Antibody Fv variants against Pasteurella multocida PM0491

The target was the uncharacterized protein PM0491 from Pasteurella multocida, with this sequence: MQLVFSYIEHKSQVIPVCFWKENHQLHPLTGYLNDPMGGLNYFAFLDKVLSMLRDEDIQQGDISSNSWGVEIHGDQVYFCFLFAQEDTSLHFALSRAVLIDILVLWLAFRSQKPVAGYQEVLSFAEA

The starting Fv, numbered sequentially along its heavy (H:) and light (L:) chains, was: VH: QVQLVQSGAEVKKPGASVKVSCKASGYTFTSYPIHWVRQAPGQGLEWMGYIRPANGETKYNEKFRGKATMTSDTSASTAYMELSSLRSDDTAVYYCARTAKYAYAFKYWGQGTTVTVSS VL: DIVMTQSPSTLSASVGDRVTITCKASQDVSLLVAWYQQKPGKAPKLLISDATRLRSGVPSRFSGSGSGTEFTLTISSLQPDDFATYFCQQDGAYPWTFGQGTKLEIK

Every structure and effect described here came from computational prediction, and none was confirmed by experiment.

The first candidate changed H:alanine 100 to arginine in CDR-H3, where the alanine only grazed target Glu56. In terms of predicted binding, the substitution made the binder far inferior to the starting Fv, which remained the working design. The arginine formed a salt bridge with Glu56 and H:Tyr102 reached target Ala97, but L:Arg55 lost its own bridge to Glu56 and L:Leu31 left target Asp47. The long side chain probably displaced an existing charge partner and disturbed the fit.

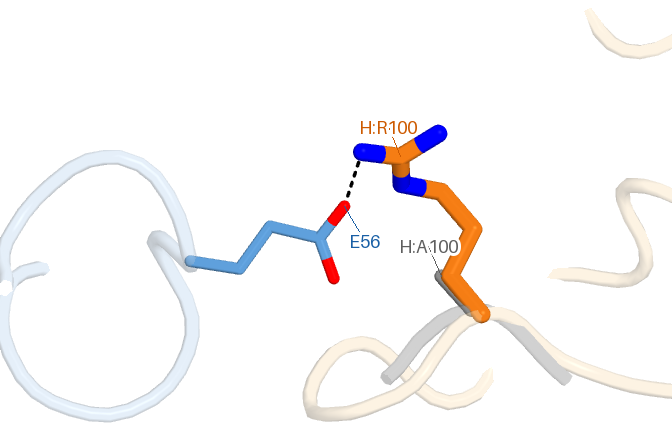
H:alanine 100 to arginine beside target Glu56, with the old side chain in gray, the new one in orange and the target in blue. In every panel, a dashed line is a polar contact in that particular model; the text follows the consensus of the predictions, so the two can differ.

The second candidate changed L:arginine 53 to phenylalanine in CDR-L2. The arginine had hydrogen-bonded to the side chain and backbone of target Ser51 and lain against target Asp55 in a salt bridge. The prediction for this substitution, in summary, was a large setback. The complex could not be placed with confidence, so no new contacts could be read. A phenyl ring offers neither charge nor hydrogen bond donors, which likely made it a poor partner for this polar patch.

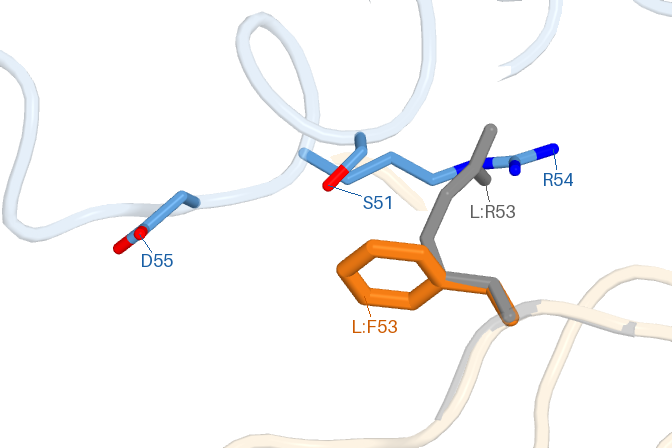
L:arginine 53 to phenylalanine near target Ser51, Arg54 and Asp55, with the earlier binder superimposed on the new pose.

The third candidate changed L:aspartate 50 to glutamate, also in CDR-L2. The aspartate had rested against target Arg54 and paired with its charge. Following this substitution, the binder was expected to bind much less tightly. No reliable binding arrangement emerged. Since the charge was unchanged, the likely problem was length: Arg54 was closely surrounded by binder side chains, and an extra methylene may not have fitted.

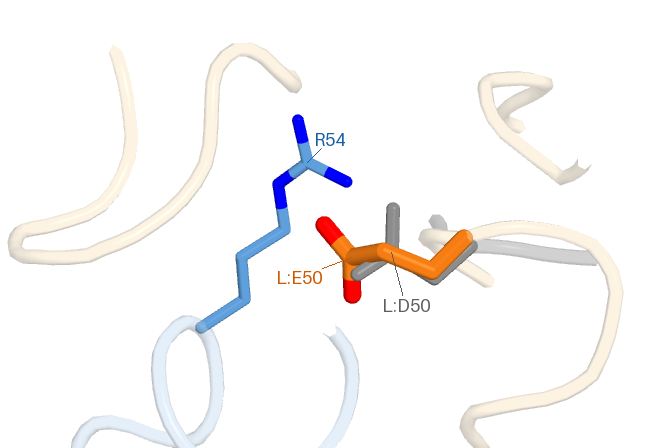
L:aspartate 50 to glutamate, shown with target Arg54.

The fourth candidate changed H:tyrosine 102 to phenylalanine in CDR-H3. The tyrosine had nestled among target Arg54, Glu56, Arg96 and Ile100 and hydrogen-bonded to target Asp75. As a result of the substitution, predicted affinity was neither clearly gained nor lost, and the working design kept tyrosine. Phenylalanine held the same neighbors and touched Asp75 without the hydrogen bond. Some packing was added elsewhere, including L:Leu32 against target Leu50. The ring therefore seemed to matter more than its hydroxyl.

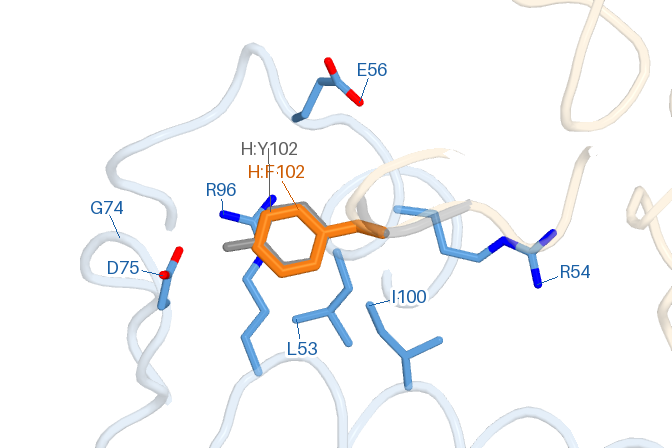
H:tyrosine 102 to phenylalanine among target Arg54, Glu56, Asp75, Arg96 and Ile100.

The fifth candidate changed the same residue, H:tyrosine 102, to aspartate. The binder with this substitution was predicted to underperform the working design by a wide margin. Its position on the target was too uncertain to assign contacts. Aspartate probably both emptied the space the ring had filled and brought a negative charge close to target Glu56 and Asp75.

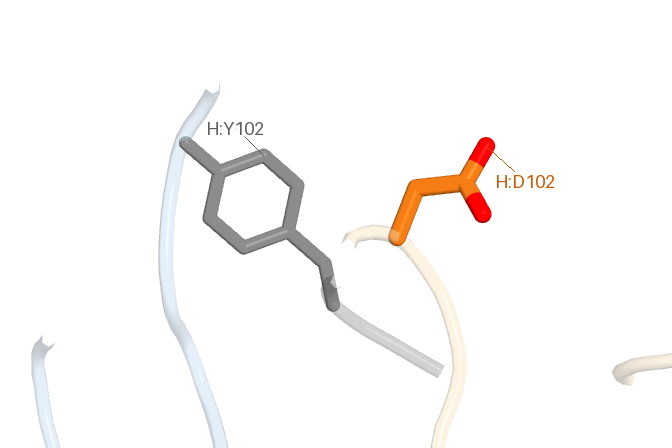
H:tyrosine 102 to aspartate, with the earlier binder superimposed on the new pose.

The sixth candidate changed L:glycine 92 to leucine in CDR-L3, where the glycine made only marginal contact with target Val104 and Ala108. In terms of modelled binding, the substitution made the binder superior to the working design, and it was carried forward. The leucine settled against target Leu107 and Ala108. It presumably covered a nonpolar stretch of helix that glycine, having no side chain, had left open.

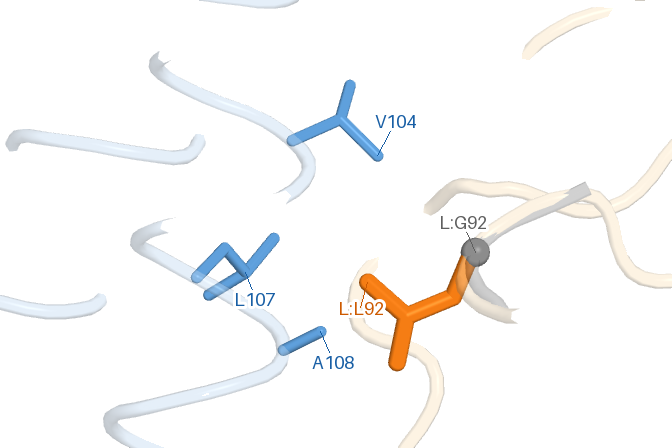
L:glycine 92 to leucine beside target Val104, Leu107 and Ala108.

The seventh candidate, built on that design, changed H:tyrosine 102 to asparagine. The tyrosine still had its packing partners and its hydrogen bond to target Asp75. In summary, the substitution was a predicted setback. Asparagine stayed against target Arg54, Arg96 and Ile100 but lost Glu56 and Asp75. The salt bridge from H:Lys107 to Glu56 also went, along with some CDR-L1 packing. Taken with the phenylalanine and aspartate results, this suggested that the site preferred a large aromatic ring to a small polar group.

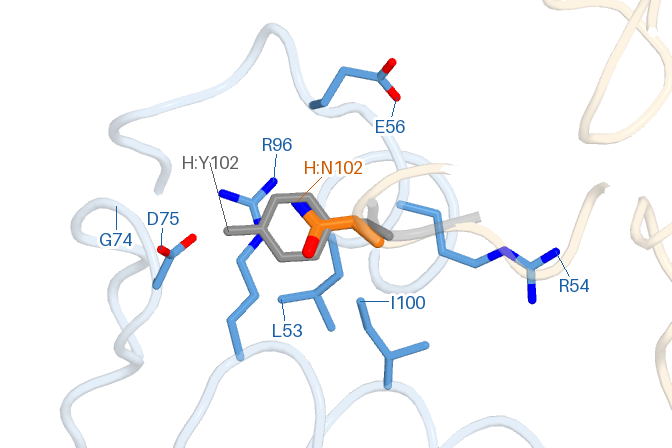
H:tyrosine 102 to asparagine among target Arg54, Glu56, Asp75, Arg96 and Ile100.

The eighth candidate changed L:leucine 31 to phenylalanine in CDR-L1, where the leucine touched only target Asp47. Following this substitution, the binder was predicted to bind slightly more tightly, and it became the working design. The ring lay across target Asp47, Leu50 and Ser51, covering more of that helix. Losses elsewhere may have kept the gain small: H:Tyr104 left target Arg54, L:Ser30 left target Leu107, and H:Lys107 no longer paired with target Glu56.

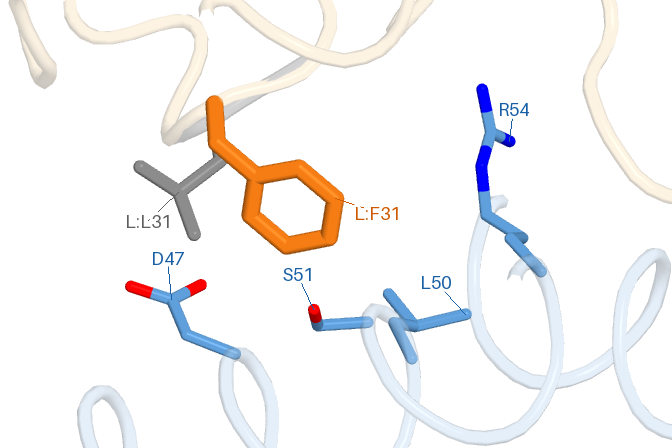
L:leucine 31 to phenylalanine with target Asp47, Leu50, Ser51 and Arg54.

The ninth candidate changed L:phenylalanine 31 to lysine, replacing the ring that spanned target Asp47, Leu50 and Ser51. As a result, predicted affinity was lost, and phenylalanine stayed. The lysine found no stable partner, even with Asp47 nearby. New contacts from H:Lys101 to target Glu56 and from H:Tyr104 to target Arg54 did not compensate. The position appeared to reward nonpolar coverage over a possible charge pair.

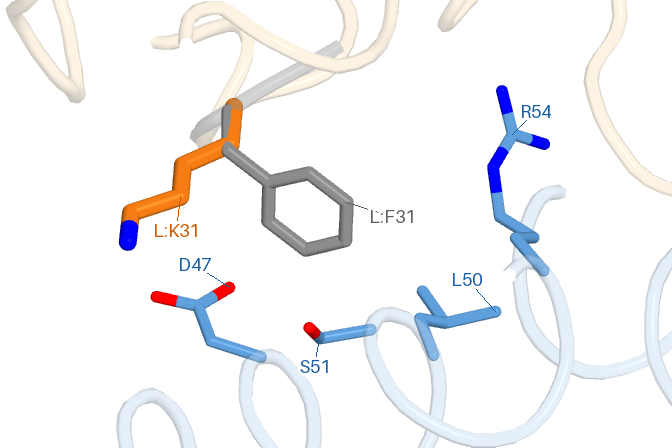
L:phenylalanine 31 to lysine with target Asp47, Leu50, Ser51 and Arg54.

The tenth candidate changed H:alanine 103 to serine in CDR-H3, where the alanine just brushed target Arg54. The binder with this substitution roughly matched the working design in predicted binding, and alanine was retained. Serine made equally faint contact. H:Tyr102 gained a hydrogen bond to the backbone of target Gly74, while L:Arg55 lost its salt bridge to target Glu56. Either small side chain seemed acceptable at a position so little engaged.

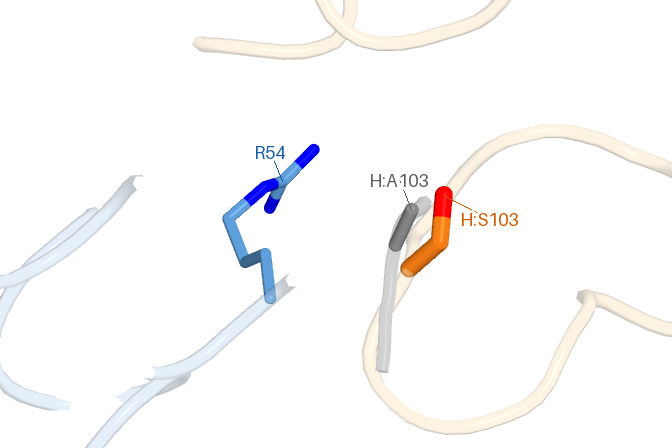
H:alanine 103 to serine near target Arg54.

The eleventh candidate changed L:arginine 53 to lysine. In the working design, the arginine hydrogen-bonded to the backbone of target Ser51 and Arg54 and formed a salt bridge with target Asp55. In terms of computed binding, the substitution left the binder about on par with the working design, so arginine stayed. Lysine gave up the backbone bonds but kept Asp55 and added a bridge to target Asp57. Set beside the phenylalanine result, this pointed to positive charge as the main requirement.

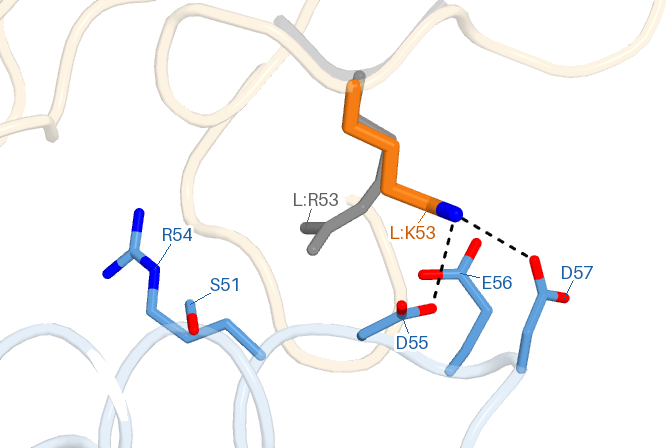
L:arginine 53 to lysine with target Ser51, Arg54, Asp55, Glu56 and Asp57.

The twelfth candidate changed H:tyrosine 104 to histidine in CDR-H3. The tyrosine had leaned on target Ile100 and Val104 and hydrogen-bonded to target Asp101. The prediction, in summary, was a slight improvement, and histidine entered the working design. It kept the hydrogen bond and sat against Asp101, giving up the nonpolar contacts. H:Arg52 gained a salt bridge to Asp101, and H:Lys101 came against target Glu56. The smaller ring may have given the arginine room to approach.

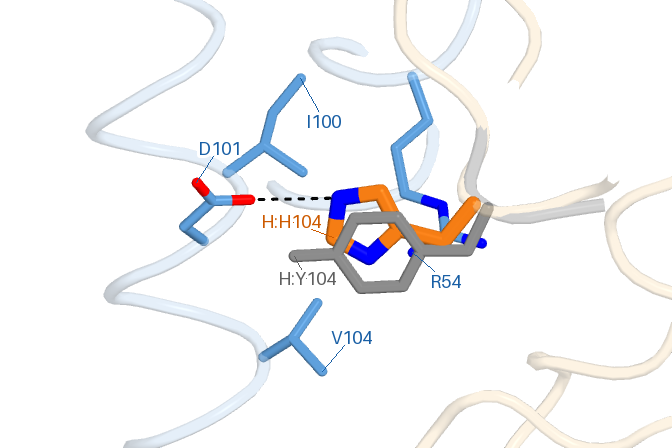
H:tyrosine 104 to histidine with target Arg54, Ile100, Asp101 and Val104.

The thirteenth candidate changed L:leucine 32 to tryptophan in CDR-L1, where the leucine lay against target Arg54. Following this substitution, the binder was expected to bind far less tightly, and leucine was kept. The modelled placement was unreliable, so its contacts could not explain the result. One plausible cause was that the indole was too bulky for the crowded space around Arg54.

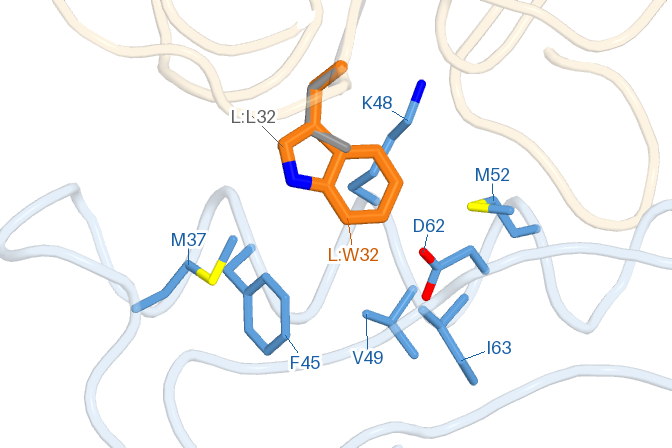
L:leucine 32 to tryptophan near target Phe45, Lys48, Val49 and Met52, with the earlier binder superimposed on the new pose.

The fourteenth candidate changed L:serine 30 to valine in CDR-L1, where the serine hydrogen-bonded to target Asp47. As a result of the substitution, computed affinity was lost, and serine remained. Valine touched Asp47 without bonding to it. CDR-H3 contacts also shifted, with H:His104 reaching target Arg54 and Ile100 and H:Lys101 losing its packing against target Glu56. The likely cost was placing a nonpolar group beside a carboxylate that had had a hydrogen bond partner.

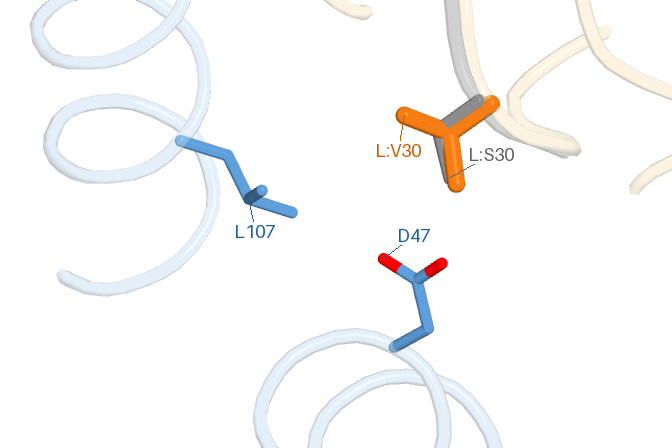
L:serine 30 to valine with target Asp47 and Leu107.

The best design overall was the twelfth candidate, which combined L:glycine 92 to leucine, L:leucine 31 to phenylalanine and H:tyrosine 104 to histidine. Its interface was modelled with confidence, and it was predicted to bind far better than the starting Fv.

Its sequence was: VH: QVQLVQSGAEVKKPGASVKVSCKASGYTFTSYPIHWVRQAPGQGLEWMGYIRPANGETKYNEKFRGKATMTSDTSASTAYMELSSLRSDDTAVYYCARTAKYAHAFKYWGQGTTVTVSS VL: DIVMTQSPSTLSASVGDRVTITCKASQDVSFLVAWYQQKPGKAPKLLISDATRLRSGVPSRFSGSGSGTEFTLTISSLQPDDFATYFCQQDLAYPWTFGQGTKLEIK

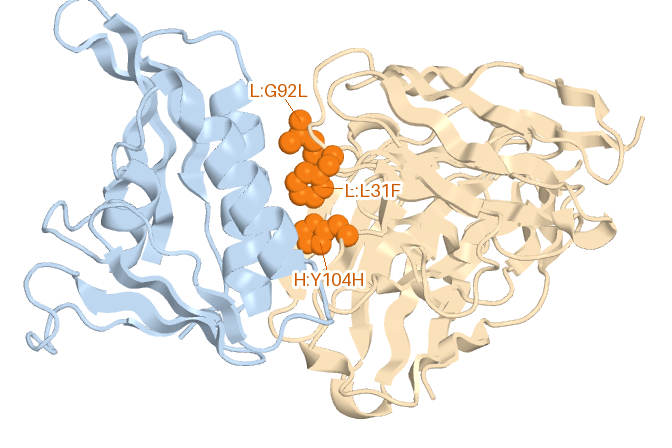
The whole final complex, with the target in pale blue, the binder in pale orange and the side chains that differ from the start as orange spheres.

The predictions favored a binder that enclosed target Arg54 and met the surrounding acidic residues with positive charge. L:Asp50 and L:Asp91 paired with Arg54, while L:Leu32 and H:Tyr102 flanked it. Position H:102 favored an aromatic ring, with or without the hydroxyl, and L:53 favored arginine or lysine facing target Asp55. H:Lys101, L:Arg55 and H:Arg52 bridged to target Asp75, Glu56 and Asp101, respectively, although those binder positions were never varied. Along the target's helices, the predictions favored leucine at L:92 over Leu107 and Ala108, a hydrogen-bonding serine at L:30 beside Asp47 and, by slight margins, phenylalanine at L:31 and histidine at H:104.

They disfavored larger side chains near target Arg54, whether tryptophan at L:32 or merely glutamate at L:50, and likewise arginine in place of the small alanine at H:100. The other choices to avoid, by these predictions, were small polar or acidic residues at H:102, an uncharged ring at L:53, lysine at L:31 and valine at L:30.